How does a binder grip a mostly helical surface where aromatic and aliphatic side chains lie among amides and acids? It has to cover the nonpolar groups while leaving the polar ones with water or a new partner. That is the problem posed by this site on an HTH araC/xylS-type domain-containing protein, and the binder here is a nanobody. All structures and binding outcomes below are computed predictions, and none comes from an assay.

Target sequence: MIKQIGIERHNRTTQIINYINNNYEHDISLDVLADMFHISTYYLCREFKKNTNRTVVDYIKHTRIMNAERLFKETDKNVTEVATLTGFSNLTHFNRVFKEIAGVNPSQYKKLHTKS

Starting nanobody: QVQLQESGGGLVQAGGSLRLSCAASGRTGSIALMGWFRQAPGKEREFVAAIALVFGTTKYVDSVKGRFTISRDNSKNTVYLEMNSLKPEDTAVYYCGARTRLVPWRELLKSADYWGQGTQVTVSS

Co-folded model of the target and the binder:
């Protein structure tokens, strides 16, 4: 019983991480995720933080920015295209979150990492 | 863009078992939820069971809990409904349904984005 509960908690956190990695460009509702597992949103958030040392929201933000960085390095897409492709609905929000996580604004990042 | 094909229906005596299959084809990567609904003559279509494909979590209508089991085989893009201890009240056309987005279980109870053509299950007394 206790061992099975522990396995179930690890499986759920891993499943949520995999879901974020494959769906970050879309809106991700914590309430819907929790409903899918028949748990409260509070419990889902607490468990995720315990297992990953990050909130679900922070994990999504970082995943989106990591993928935005990859797109700037690997393609010639402009800032607006990258913001849309990584799930941001407005450019102002994208610019702020990108700078918070990457340390520079997206235009500067793209310029520094222009294909060589 | 998603096609659903049910199979496994038939005639069975009360207390018997059947296994339904629903194979998905087309843009199967977009499917988030799959499930089974049923419609008895003169009645509205009702939810039976569903599964979240990426998580494996499930939901059942109360009348089938403990008797029916939904499962998935993602390698075959197929879900199954194992029906045990069948009752005459389970007689219906069973439809496979699919949703392309995760929604709360209560929203799935209402409708699906794609439907199969149905398979008849008849339980004789």
């Amino acid at each position: 019983m206790i061992k099975q509960i522990g396995i179930e908690r690890h499986n759920r956190t891993t499943q949520i991480i995999n879901y974020i990695n494959n769906n970050y460009e879309h809106d991700i509702s914590l309430d819907v995720l929790a409903d899918m597992f028949h748990i409260s949103t509070y419990y889902l958030c607490r468990e995720f933080k315990k297992n990953t040392n990050r909130t679900v929201v922070d994990y999504i933000k970082h995943t989106r920015i990591m993928n935005a960085e990859r797109l700037f390095k690997e393609t010639d897409k402009n800032v607006t295209e990258v913001a849309t492709l990584t799930g941001f609905s407005n450019l102002t929000h994208f610019n702020r979150v990108f700078k918070e996580i990457a340390g520079v604004n997206p235009s500067q990042y793209k310029k520094l990492h222009t294909k060589s | 863009q998603v096609q659903l094909q049910e199979s496994g229906g038939g005639l069975v005596q009360a207390g018997g078992s059947l296994r339904l299959s629903c194979a998905a084809s087309g843009r199967t990567g977009s499917i988030a939820l799959m499930g089974w609904f049923r419609q008895a003559p003169g009645k509205e279509r009702e939810f039976v069971a569903a599964i979240a494909l990426v998580f494996g979590t499930t939901k059942y209508v109360d009348s089938v809990k403990g008797r029916f089991t939904i499962s998935r085989d993602n390698s075959k893009n197929t879900v199954y409904l194992e029906m045990n201890s069948l009752k005459p009240e389970d007689t219906a056309v069973y439809y496979c349904g699919a949703r392309t987005r995760l929604v709360p279980w209560r929203e799935l109870l209402k409708s699906a984005d794609y439907w199969g053509q149905g398979t008849q299950v008849t339980v004789s007394s």

Residues are numbered sequentially along each chain, not by an antibody scheme. In the starting binder's CDR2, F55 lies against target Q15, Y19, L33, M36 and F37, while T57 and T58 hydrogen-bond to target M36 and H38, respectively. In CDR3, L102, P104 and W105 together reach target Y19, V32, D35, M36 and H38. Every mutation is in the binder, and each candidate is built from and compared with the reference, the best design so far.

What does T57→K do in CDR2? The modelled interaction gets much weaker. Threonine hydrogen-bonds to the backbone of target M36 and rests against target M36 and F37. The lysine candidate has no reliable bound structure, but a long, charged chain is plausibly a poor substitute for a short hydroxyl-bearing one beside nonpolar residues.

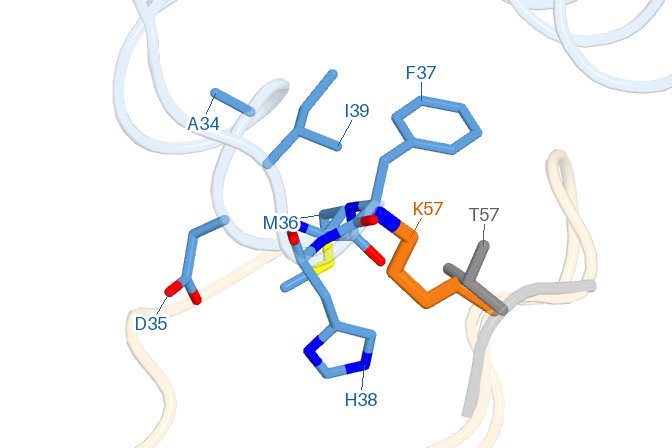
T57→K is overlaid on the reference pose near target M36, F37 and H38, with the old side chain gray, the new one orange and target residues blue. Throughout, dashed lines are the polar contacts of just the one model drawn; some don't hold up in repeat predictions, and the text doesn't count them.

How does L102→T + W105→D fare in CDR3? Computed binding drops sharply, and the binder cannot be placed with confidence. L102 covers target Y19 and M36, while W105 hydrogen-bonds to target D35 and lies along target D35, M36 and H38. Smaller polar residues probably give up this cover, and aspartate may repel target D35, though the two effects cannot be separated.

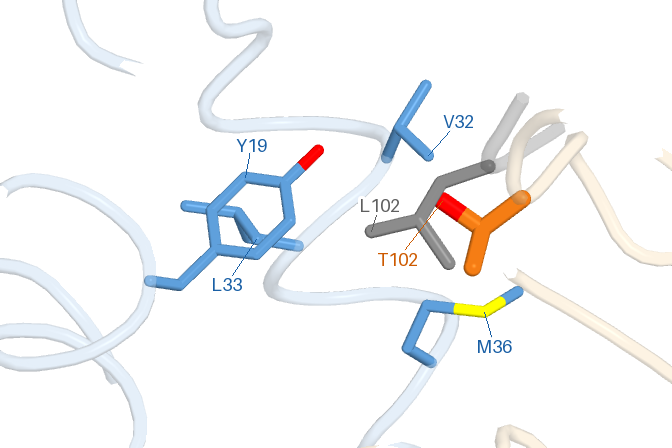
L102→T is overlaid on the reference pose beside target Y19, V32, L33 and M36.

What follows from L102→W + P104→R? The pair is predicted to be very damaging. In the reference, leucine meets target Y19 and M36, and proline meets target V32. No dependable arrangement emerges for the bulkier replacements, so either might be disturbing the loop's fit.

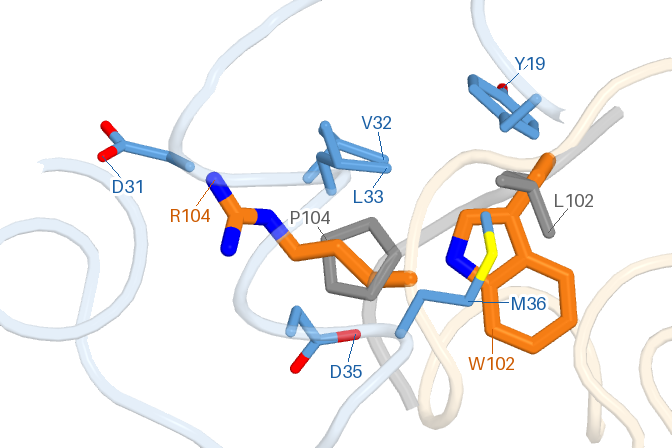
L102→W + P104→R appears with target Y19, D31, V32, D35 and M36.

Does V103→N, also in CDR3, make a difference? It is predicted to impair binding severely, leaving the binding mode uncertain. Valine only grazes target V32 and M36, so its contacts do not explain so large a loss. It may help shape the loop that presents its neighbours.

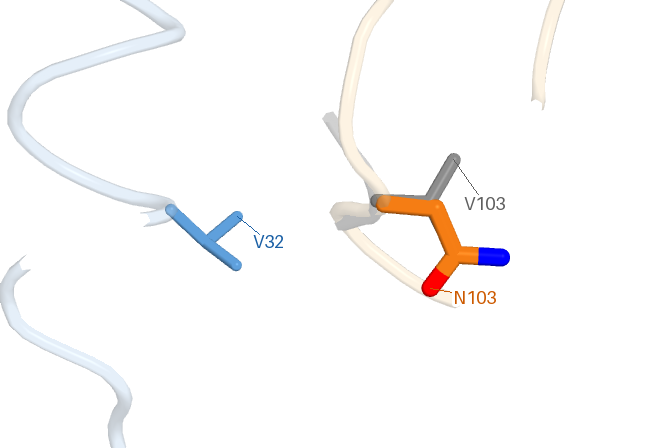
V103→N is overlaid on the reference pose next to target V32.

What about L102→I, which exchanges one isomer for another? Computed binding falls steeply, with no trustworthy model of the complex. Isoleucine keeps leucine's size and nonpolar character but branches closer to the backbone. This suggests that the fit against target Y19 and M36 depends on shape.

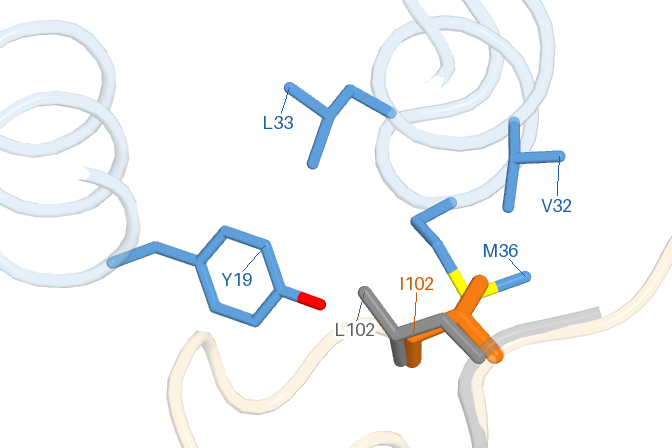
L102→I is overlaid on the reference pose among target Y19, V32, L33 and M36.

How does CDR2 respond to F55→I? The modelled interaction becomes far weaker. The phenyl ring spans target Q15, Y19, L33, M36 and F37, and the residue's backbone hydrogen-bonds to target Q15. Isoleucine's contacts cannot be assigned, but its shorter, branched chain probably cannot cover what a flat ring does.

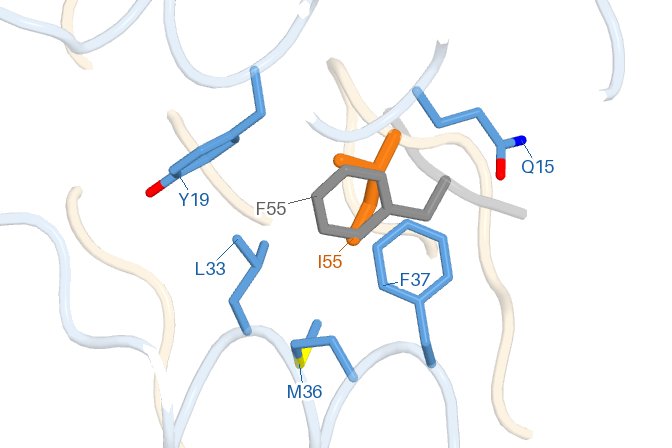
F55→I is shown with target Q15, Y19, L33, M36 and F37.

What happens with T57→M + L102→W? A large loss of binding is predicted, and the complex has no settled geometry. Methionine lacks the hydroxyl that threonine offers the backbone of target M36, and tryptophan may be too large for leucine's place by target Y19 and M36. Either or both could be responsible.

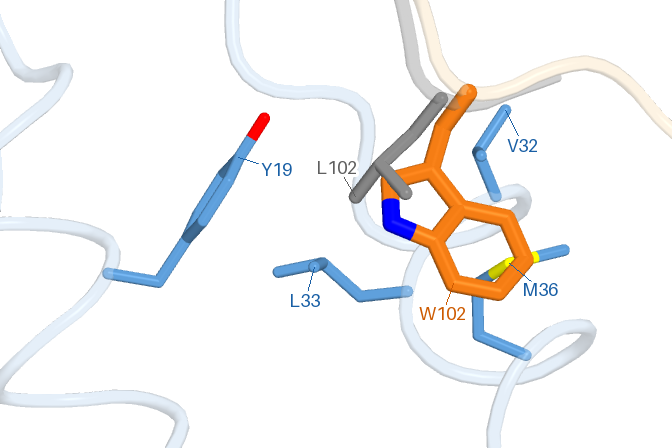
L102→W is overlaid on the reference pose near target Y19, V32, L33 and M36.

Where does F55→S + T57→N lead? Computed binding goes far down, without a reliable pose. Serine removes the ring lying against target Y19, L33, M36 and F37, while asparagine changes the polar group facing the backbone of target M36. Lost nonpolar contact is a likely contributor, but neither mutation is tested alone.

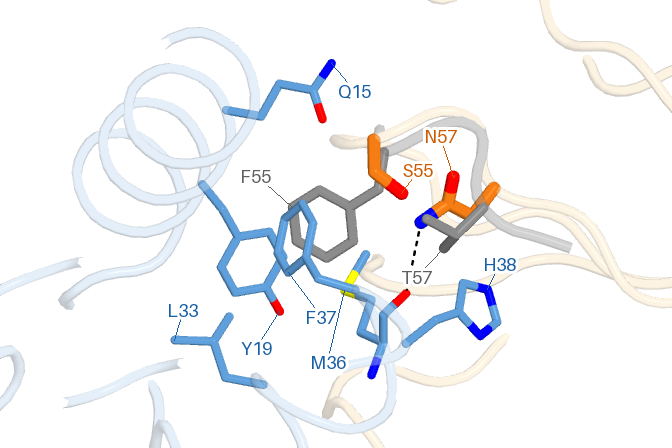
F55→S + T57→N is shown with target Q15, Y19, M36, F37 and H38.

How does L102→Y compare with the reference? It is predicted to be highly damaging. A ring might seem a natural partner for target Y19 and M36, which leucine touches, yet no convincing complex results. Together with the isoleucine result, this suggests a space suited to leucine's particular outline.

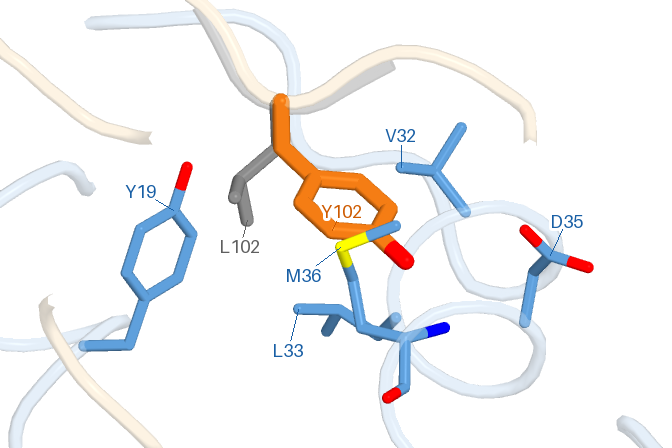
L102→Y is overlaid on the reference pose beside target Y19, V32, D35 and M36.

What is the effect of A32→Q + P104→R, in CDR1 and CDR3? The modelled interaction gets stronger, and this candidate replaces the starting design as the reference. Where alanine has no steady contact, binder Q32 hydrogen-bonds to target Y19 and N23. R104 trades proline's contact with target V32 for a salt bridge to target D31 and contact with target D35.

Both longer side chains reach complementary polar groups, so either could supply the gain. Since R104 is accommodated here, tryptophan becomes the likelier cause of the earlier loss with L102→W + P104→R.

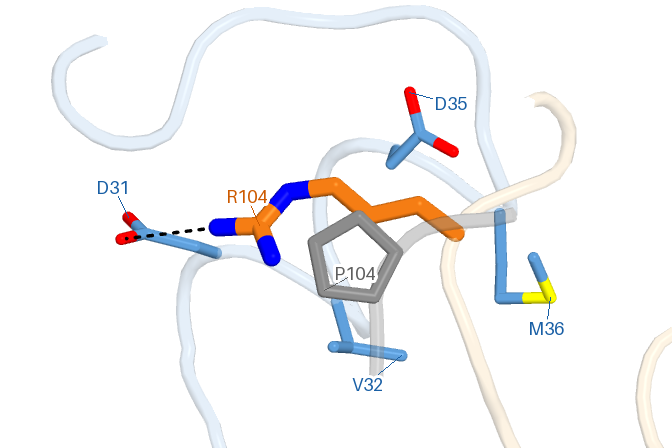
P104→R is shown with target D31, V32, D35 and M36.

On this new reference, what does T57→R + T58→S do? It is predicted to impair binding greatly. R57 still touches target F37 but loses threonine's hydrogen bond and packing with target M36. S58 only brushes target H38, to which the T58 backbone was hydrogen-bonded. The loss of a backbone bond suggests that this stretch of CDR2 shifts.

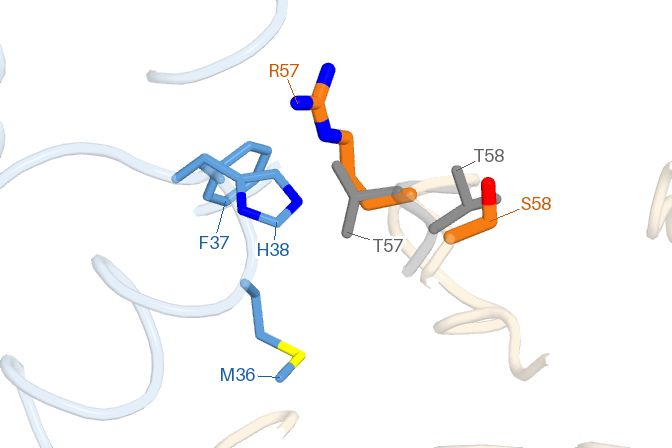
T57→R + T58→S is shown beside target M36, F37 and H38.

What comes of enlarging the aromatic ring with F55→W? Computed binding goes down by a wide margin. Tryptophan keeps phenylalanine's neighbours and the backbone bond to target Q15, but target Y19 loses both its hydrogen bond with binder Q32 and its contact with binder V54. The larger ring seems to fit at the expense of nearby interactions.

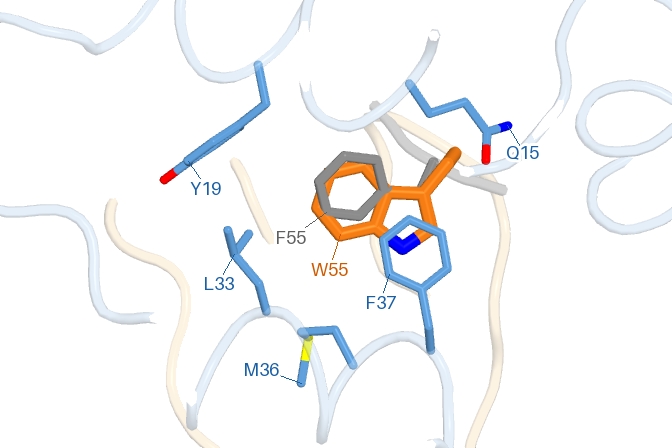
F55→W is shown among target Q15, Y19, L33, M36 and F37.

Does A52→S in CDR2 change anything? It is predicted to improve binding and is carried into the reference. Alanine and serine both make only glancing contact with target M36, so the contacts do not explain the gain. The hydroxyl might steady the loop, but that is conjecture.

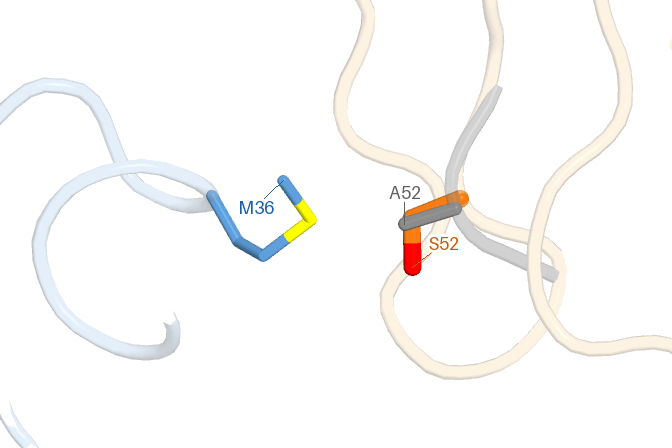
A52→S is shown next to target M36.

How does T57→K behave with Q32, S52 and R104 now in the binder? The modelled interaction again gets much weaker. Lysine lies against target M36 and F37 but lacks threonine's hydrogen bond to the target M36 backbone. Binder W105 gains a bond to that backbone, while binder K59 loses contact with target H38. The new contacts apparently do not repay the losses.

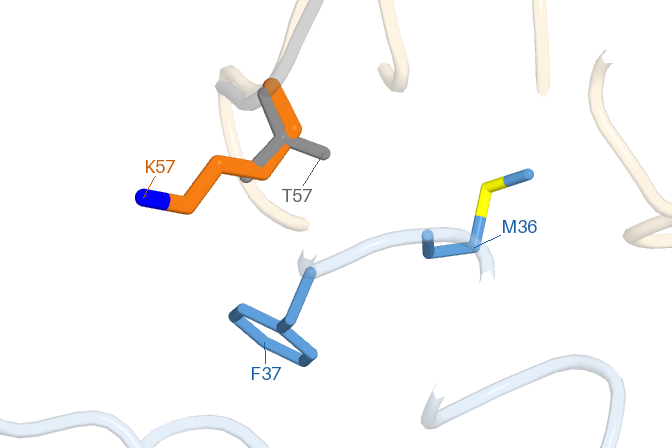
T57→K is shown with target M36 and F37.

What results from F55→H + T57→Y? Computed binding falls a long way, and the binder's placement is unresolved. Histidine offers a smaller, more polar ring to the largely nonpolar patch that phenylalanine covers. Tyrosine's hydroxyl probably lies too far out to replace threonine's bond to target M36. How much each matters is unknown.

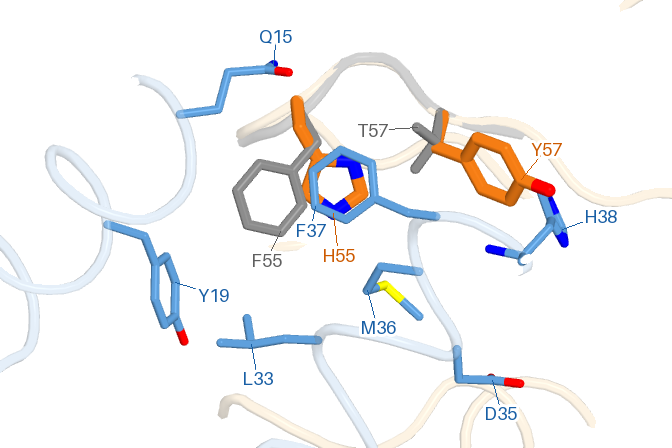
F55→H + T57→Y is overlaid on the reference pose near target Q15, Y19, M36 and F37.

What does T57→P bring? It is predicted to be severely damaging, so the reference stands. Proline touches target M36 and F37 but cannot donate threonine's hydrogen bond to the target backbone. Elsewhere, R104 gains contact with target V32 and W105 bonds to the backbone of target M36. As with lysine, packing seems unable to replace the original bond, and proline may also strain the chain.

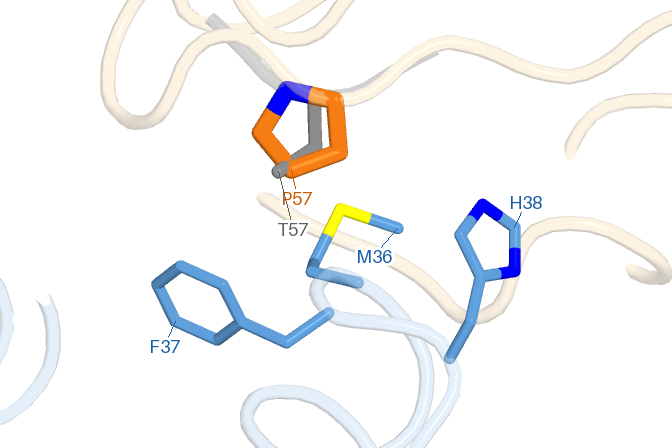
T57→P is shown with target M36, F37 and H38.

The best design overall carries A32→Q + A52→S + P104→R. Its predicted binding is far stronger than that of the starting nanobody, and its interface is modelled with confidence.

Final nanobody: QVQLQESGGGLVQAGGSLRLSCAASGRTGSIQLMGWFRQAPGKEREFVAAISLVFGTTKYVDSVKGRFTISRDNSKNTVYLEMNSLKPEDTAVYYCGARTRLVRWRELLKSADYWGQGTQVTVSS

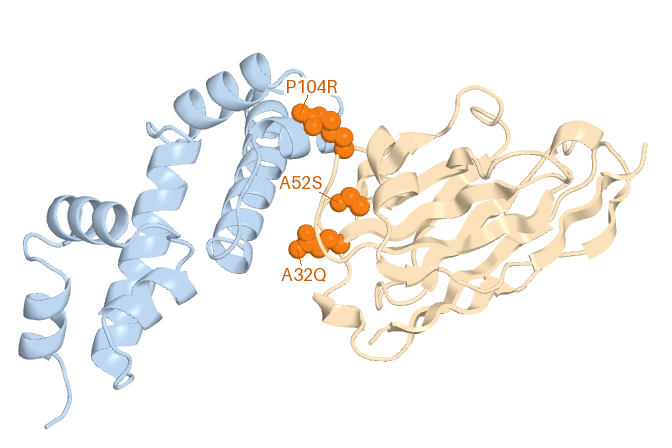
The final complex has the target in pale blue and the binder in pale orange, with the side chains changed by A32→Q + A52→S + P104→R as orange spheres.

The predictions favor a closely fitted nonpolar centre, with binder F55 and L102 over the patch around target Y19 and M36, supported by binder L33 and V54. Beside it they favor T57, bonded to the target M36 backbone, and V103, despite its scant contact. T58 and W105, which engage target H38 and D35, appear worth keeping, although each is changed only in a pair.

Around that centre, the predictions favor polar side chains with reach: binder Q32 toward target Y19 and N23, together with R104 toward target D31. Serine is also preferred to alanine at binder position 52. The changes to avoid are those that resize or reshape F55 and L102, even conservatively, and those that give up the hydrogen bond from T57.